The target was AcuA, an acetoin utilization protein from Bacilli. Its site combined strands, helices and loops, presenting a mixture of hydrophobic, polar and charged side chains. All structures and binding outcomes described here were predicted by computation rather than measured.

Target sequence: MKIVSDPEEVFRHLKYNHFHPDLNRFREAHHQQQTLTQVMETEQAFMALAIVDSQIIGYTIILSPEEEERWIKLDFLKVLGVIEVAPTFRNRSIAKKLLHSIFTQQELEHYIIISLEYCWHWDLKLTNGDPYLYRNMLRKVLESARFVEYKTNDPDIKASEVNFLMARIGKAITSEQVSQFIRLAKYNK

Starting minibinder, 63 residues: MSSSSSSIEDEILDSMRSRYFNMYIKDELRKRFGNTNYKRVFRFLVRQAKDFESALRLLRRLR

The two are predicted to dock like this:
Amino acid sequence: MKIVSDPEEVFRHLKYNHFHPDLNRFREAHHQQQTLTQVMETEQAFMALAIVDSQIIGYTIILSPEEEERWIKLDFLKVLGVIEVAPTFRNRSIAKKLLHSIFTQQELEHYIIISLEYCWHWDLKLTNGDPYLYRNMLRKVLESARFVEYKTNDPDIKASEVNFLMARIGKAITSEQVSQFIRLAKYNK
Amino acid sequence: MSSSSSSIEDEILDSMRSRYFNMYIKDELRKRFGNTNYKRVFRFLVRQAKDFESALRLLRRLR
């Protein structure tokens, strides 16, 4: 198994390799691959890929906020968009390896990366219906990649007490940029 | 023991749904309620759903 996050390698694999057909959480796998390739071509996005036998079996992407989101107001903010691993390859620490590999990219040290986590996305069968246990385990995994929780008045986060915002502060981010982020998160200002 | 704990954490991270699931739900709501009303319906869905299965059930029942 091979994990790649260098942009030139990522583009090469997106062009010449195929997604595993079960990378279909959102749409058919080849359509998802086309969509993610287009994002990499048209905006400043970052990916890591997991590859087995010339097949892409997992990925993560960091990309720009949506135009209608408050987060677009600061051009040094990016969003941890998704981590997906093909079901037959799960429980091998691949998603964790993807998460840690993407942050070896030095360009990401110029950004604050946010993760917006909502209980209505979660498969609570994994924690026997316990959303607080799910939240705590997800926080721990994100903390292993230097994410830290921040307060926000974002209505989607406020919709449940288990929802949360985490952010990873890049090493090149200034204290003024941190202050701008905290104000935006807390007050939408 | 450590294998069990690591397995649950891996499963949670492997199943992480974030911005793309919101985009999927918003697209379905736009089809049903139009560009001006879908945001209110999205907020209602987010407030009422407690997990992925309940979100899917609510989506199927919305008109």
């Amino acid at each position: 198994m091979k994990i790649v996050s260098d942009p030139e390698e990522v583009f090469r694999h997106l062009k010449y390799n195929h997604f595993h057909p079960d990378l279909n959480r959102f749409r058919e796998a080849h359509h998802q691959q086309q969509t993610l390739t287009q994002v990499m071509e048209t905006e400043q996005a970052f990916m890591a890929l997991a590859i087995v036998d010339s097949q892409i079996i997992g990925y993560t992407i960091i990309l720009s906020p949506e135009e209608e989101e408050r987060w677009i107001k600061l051009d040094f903010l990016k969003v941890l968009g998704v981590i997906e691993v093909a079901p037959t390859f799960r429980n091998r620490s691949i998603a964790k390896k993807l998460l840690h590999s993407i942050f070896t990219q030095q360009e990401l040290e110029h950004y604050i990366i946010i993760s917006l986590e909502y209980c209505w996305h979660w498969d609570l069968k994994l924690t026997n219906g316990d959303p607080y246990l799910y939240r705590n385990m997800l926080r721990k995994v994100l903390e292993s990649a230097r994410f830290v929780e921040y307060k926000t008045n974002d209505p989607d986060i406020k919709a449940s007490e288990v929802n949360f915002l985490m952010a990873r502060i890049g090493k090149a981010i200034t204290s003024e940029q941190v202050s701008q982020f905290i104000r935006l998160a807390k007050y939408n200002k | 023991m450590s294998s069990s704990s690591s397995s649950i954490e891996d499963e949670i991270l492997d199943s992480m749904r974030s911005r793309y699931f919101n985009m999927y739900i918003k697209d379905e709501l736009r089809k049903r309620f139009g560009n001006t009303n879908y945001k209110r319906v999205f907020r209602f869905l987010v407030r009422q759903a407690k997990d992925f299965e309940s979100a899917l059930r609510l989506l199927r029942r919305l008109r």

The starting design could not be placed reliably on AcuA. Each mutant was made from the incumbent, the best binder so far, and compared with it.

## Mutant 1

Phe21→Tyr + Asp51→Tyr, in helix 2 and a loop respectively, left computed binding about unchanged. The first substitution added a hydroxyl and the second exchanged a charge for a ring, but the binding mode remained uncertain. The starting design was retained.

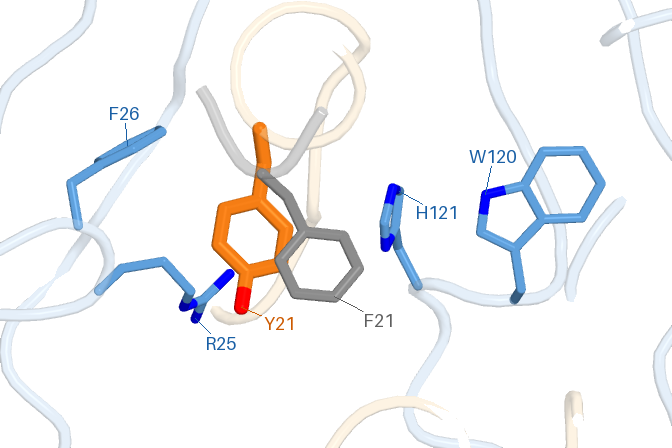
Phe21→Tyr, with the old side chain gray, the new one orange, and target Phe26, Trp120 and His121 blue. The close-ups each come from a single predicted structure, whose polar contacts are dashed; the text counts only contacts that most of the models share.

## Mutant 2

Asp14→Asn + Phe21→Asn was predicted to impair binding and was discarded. Helix 1 lost a negative charge and helix 2 an aromatic ring. Without a dependable model of either complex, the decline could not be traced to contacts.

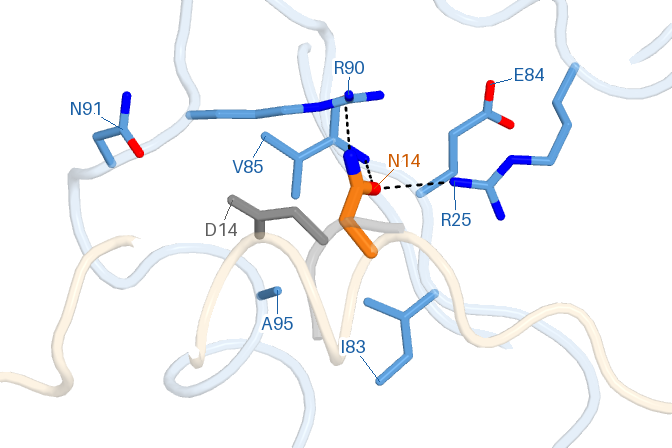
Asp14→Asn with target Val85, Arg90, Asn91 and Ala95.

## Mutant 3

With Glu9→Gln + Glu11→Pro, computed binding went down, and the starting design stayed. Proline may have disturbed helix 1, which also lost negative charge, but the placement was again too uncertain to supply an explanation.

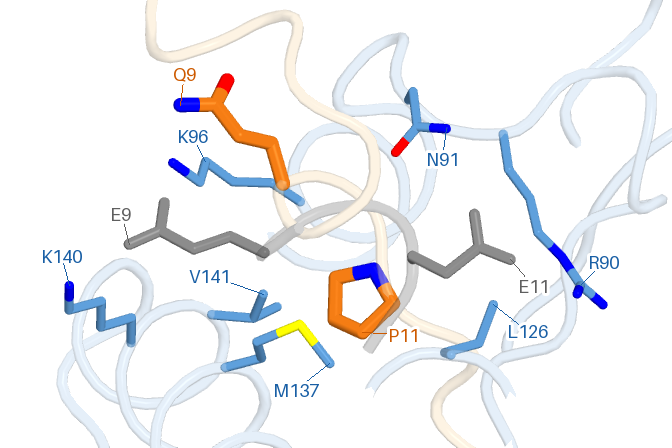
Glu9→Gln + Glu11→Pro with target Arg90, Asn91, Lys96 and Lys140.

## Mutant 4

Ser18→Gly, in the loop between helices 1 and 2, was predicted to improve binding greatly. The binder now took a well-defined position, although Gly18 only grazed target Gly81 and His121. Glycine needs little room and permits unusual backbone angles, so it may have let the loop settle against the target strand. This mutant became the incumbent.

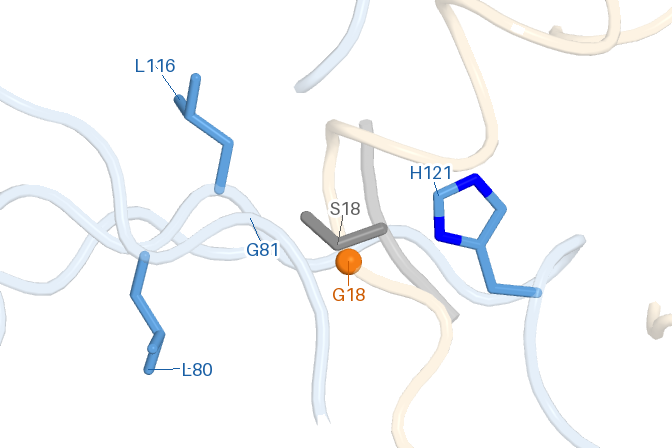
Ser18→Gly with target Leu80, Gly81, Leu116 and His121.

## Mutant 5

Asp10→Tyr, in helix 1, sent computed binding sharply down. The aspartate had rested against target Asn91, hydrogen-bonded to Ser93 and formed a salt bridge with Lys96. With tyrosine, the binder no longer had a reliable placement, suggesting that a bulky neutral ring suited this polar patch poorly. Asp10 was kept.

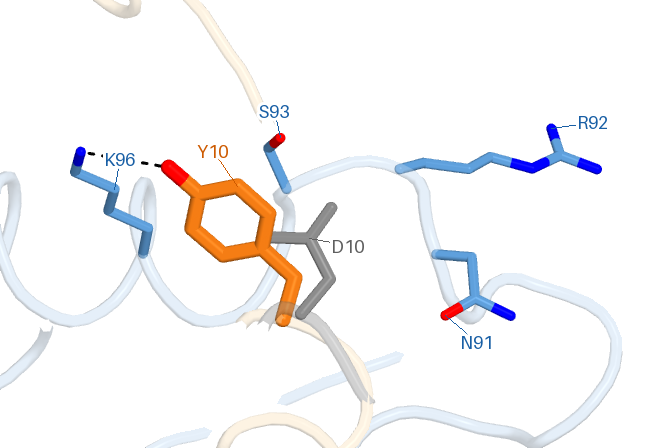
Asp10→Tyr with target Asn91, Ser93 and Lys96.

## Mutant 6

The loop substitutions Met16→Gln + Gly18→Ser were predicted to impair binding severely. Met16 had packed against target Leu80 and Ile83 and shared a backbone hydrogen bond with Ile83. Glutamine touched Ile83 and Leu138 and bonded to Glu117, but lost that backbone link. Ser18 made only glancing contacts, and salt bridges to target Lys96 and Glu66 disappeared elsewhere. Either added polarity or the loss of glycine could have been responsible, and neither substitution was kept.

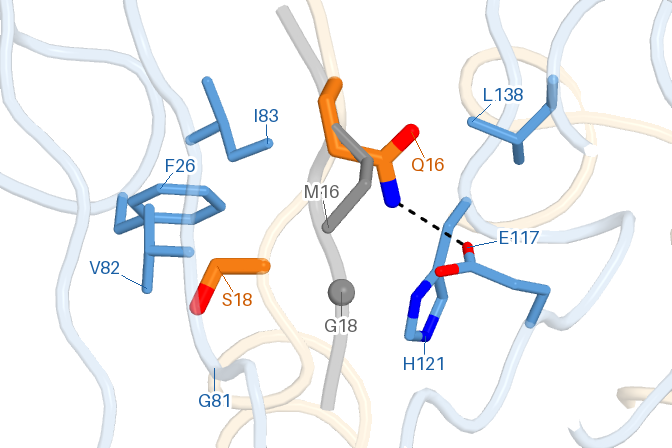
Met16→Gln + Gly18→Ser with target Gly81, Ile83, Glu117 and Leu138.

## Mutant 7

With Tyr20→Met + Val46→Thr, computed binding went up. In helix 2, methionine preserved the contacts with target Phe26, Leu36 and Val82 and the backbone bond to Gly81, while trading packing against Leu63 for Gly81. In helix 3, threonine still met target Trp120 but no longer Asp156. Flexible methionine may have fitted the hydrophobic surface better, though its effect was not isolated. Both substitutions were carried forward.

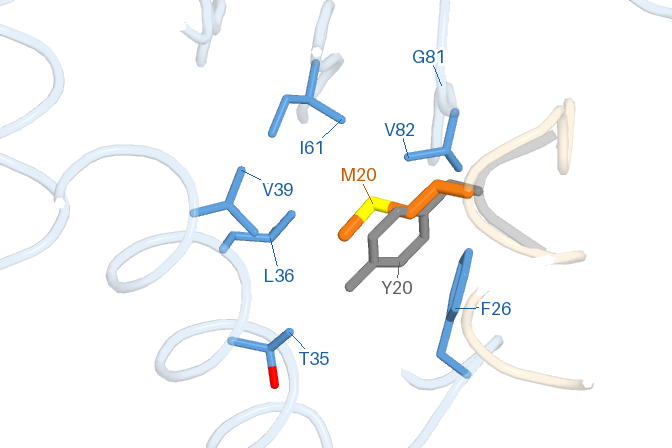
Tyr20→Met with target Phe26, Leu36, Gly81 and Val82.

## Mutant 8

Arg19→Pro, at the start of helix 2, was predicted to improve binding and joined the incumbent. Arginine had formed a salt bridge with target Glu69 and hydrogen bonds with Tyr118 and the Gly81 backbone. Proline gave these up and lay against Val79, Gly81 and Leu116, while binder Lys26 took over the pairing with Glu69. Proline often suits a helix's first turn, and its rigidity may have outweighed the lost bonds.

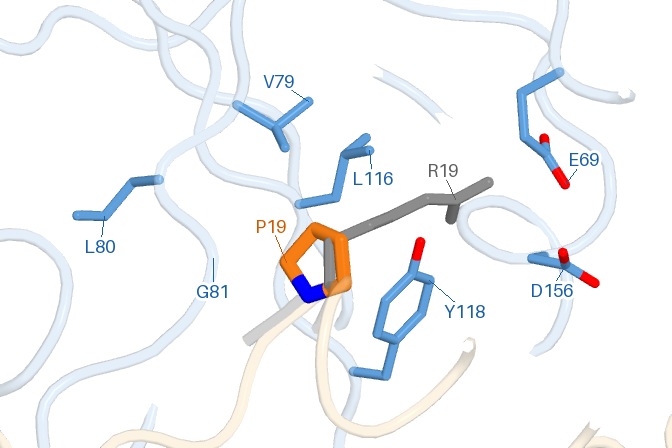
Arg19→Pro with target Glu69, Val79, Gly81 and Leu116.

## Mutant 9

After Glu11→Asp, in helix 1, computed binding went down. Glutamate had contacted target Arg90 and Leu126 and hydrogen-bonded to Asn91, whereas aspartate kept only Leu126. Since the charge was the same, shorter reach was the likely cause. Glu11 remained.

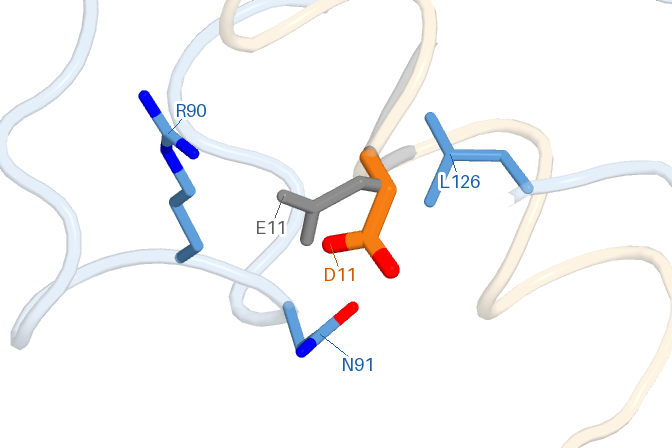
Glu11→Asp with target Arg90, Asn91 and Leu126.

## Mutant 10

Met23→Phe + Ala49→Phe brought computed binding far down and was rejected. In helix 2, Phe23 met target Glu66 as methionine had. Loop residue Ala49 had brushed target Cys119 and Trp120, but its replacement found no lasting partner. Binder Arg17 also lost its salt bridge to Asp123, and binder Met20 its contact with Leu36, so added bulk at either position may have unsettled the wider interface.

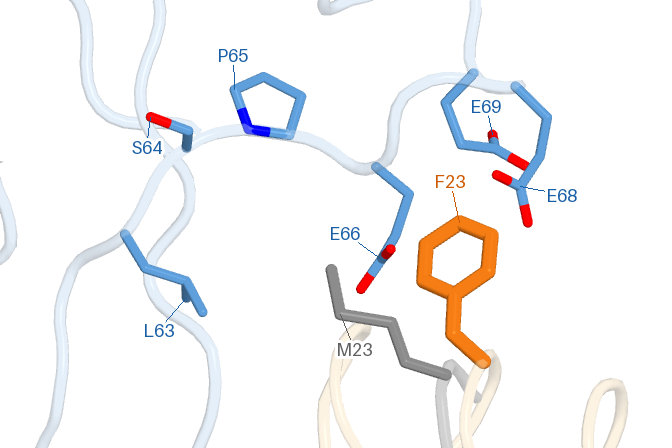
Met23→Phe with target Leu63, Glu66 and Glu69.

## Mutant 11

Glu11→Trp + Phe52→Gly was predicted to impair binding greatly. Tryptophan lay against target Arg90, Asn91 and Leu126 but lacked glutamate's hydrogen bonds to Asn91. In helix 4, Phe52 had made backbone bonds to target Trp120 and Trp122, and glycine kept only the latter. Lost polar contacts and a looser helix were both plausible causes. The incumbent stood.

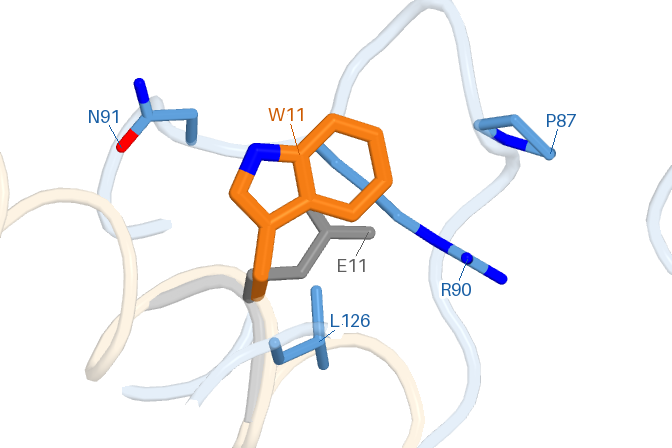
Glu11→Trp with target Arg90, Asn91 and Leu126.

## Mutant 12

For Asp10→Glu + Phe52→Val, computed binding went up, giving a new incumbent. Glutamate preserved the negative charge and the contacts with target Asn91 and Ser93. Valine kept the backbone bonds to target Trp120 and Trp122 and added packing against His121, Trp122 and Asp123, while binder Asn22 and Ala55 gained contact with Trp120. The compact side chain may have seated helix 4 more closely, but neither substitution was tested alone.

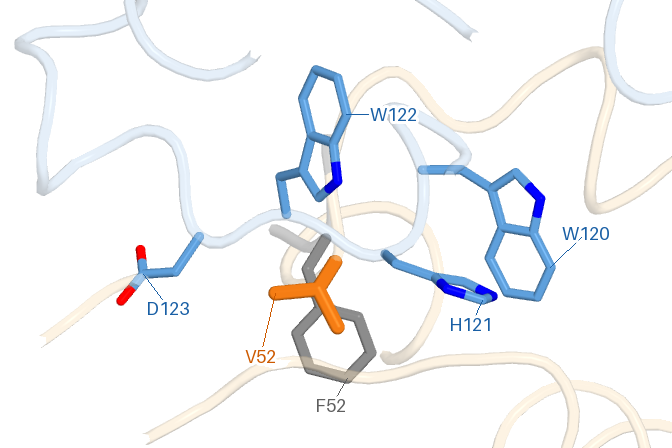
Phe52→Val with target Trp120, His121, Trp122 and Asp123.

## Mutant 13

Tyr24→Leu + Tyr38→Asn was predicted to impair binding severely and was dropped. In helix 2, leucine touched target Phe26 and Arg27 but lost tyrosine's hydrogen bond to the Phe26 backbone. In helix 3, position 38 lost its faint contact with target Glu68. The binder shifted, and helix 1 gave up interactions with target Asn91, Leu99 and Lys140, suggesting that one or both tyrosines had helped set its orientation.

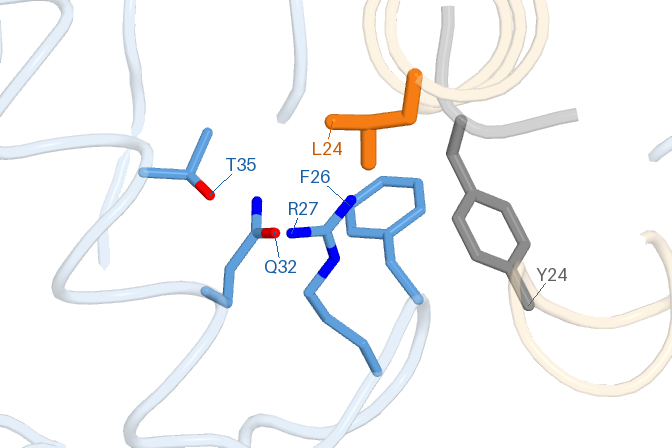
Tyr24→Leu with target Phe26, Arg27, Gln32 and Thr35.

## Mutant 14

Ala55→Ser, in helix 4, made little difference to computed binding. Alanine's packing against target Trp120 gave way to a hydrogen bond with that residue's backbone. Binder Asn22 also gained a bond to Trp120, but it stopped packing there, as did binder Phe21 and Ile25. Polar gains apparently balanced packing losses, and Ala55 was retained.

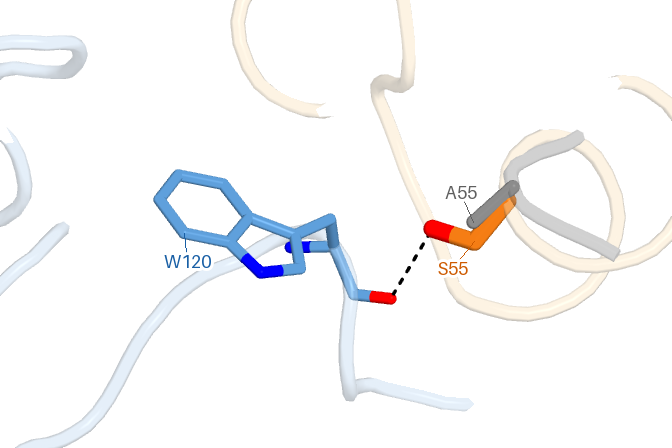
Ala55→Ser with target Trp120.

## Mutant 15

With Asn22→Asp + Arg32→Lys, both in helix 2, computed binding went down. Aspartate kept the hydrogen bond to target His121 and added one to Trp120, but its packing moved from Trp120 to Tyr118 and His121. Position 32 had no persistent target contact in either form. Binder Phe21 and Ile25 lost contact with Trp120, and Lys26 lost its salt bridge to target Glu68, which may have outweighed the new bond. The pair was not adopted.

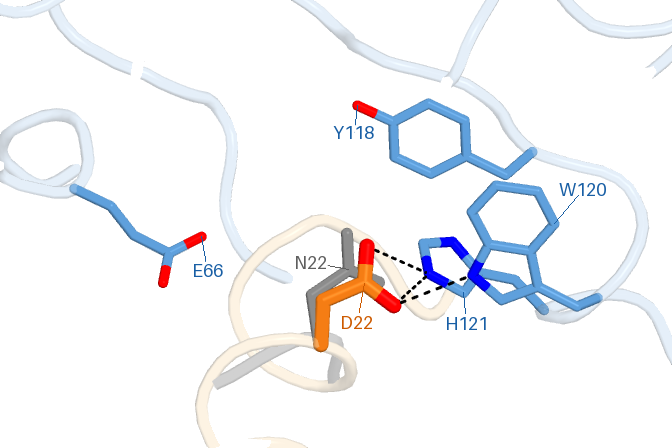
Asn22→Asp with target Tyr118, Trp120 and His121.

## The resulting design

The best design was mutant 12, with computed binding far above that of the start. It carried Asp10→Glu + Ser18→Gly + Arg19→Pro + Tyr20→Met + Val46→Thr + Phe52→Val.

Final sequence: MSSSSSSIEEEILDSMRGPMFNMYIKDELRKRFGNTNYKRVFRFLTRQAKDVESALRLLRRLR

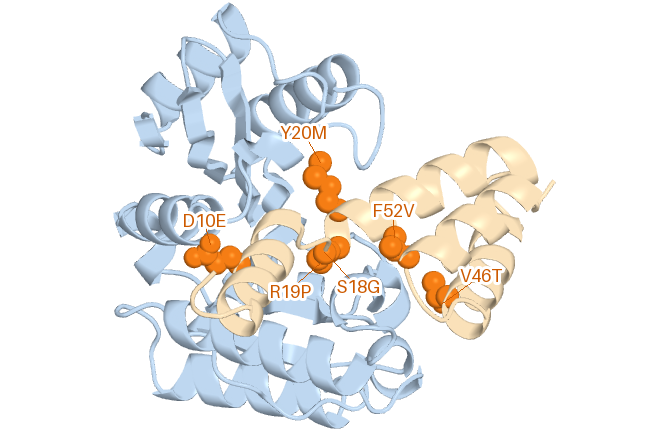
The final complex, with AcuA pale blue, the binder pale orange and side chains that differ from the start as orange spheres.

At the center of the interface, the predictions favored a binder segment whose backbone bonded to the target strand at Gly81 and Ile83. Gly18 and Pro19 had the clearest support, each having been tested alone, while methionines at 16 and 20 supplied hydrophobic packing. In helix 1, the predictions favored an acidic residue at 10 and full-length glutamate at 11 for the polar patch from target Arg90 to Ser93, with binder Ile12 and Leu13 covering nonpolar surface nearby.

Elsewhere, the favored design used Tyr24 to bond to the backbone of target Phe26, and Lys26 to pair with target Glu66, Glu68 and Glu69. It surrounded target Trp120 with uncharged side chains, including Phe21, Asn22, Ile25, Thr46 and Ala55, and placed compact Val52 alongside. The predictions argued against tyrosine at 10 and a shorter acid at 11. More tentatively, because these substitutions came in pairs, they also disfavored a polar residue at 16, added bulk at 11, 23 or 49, a negative charge at 22, removal of the tyrosines at 24 and 38, and glycine at 52.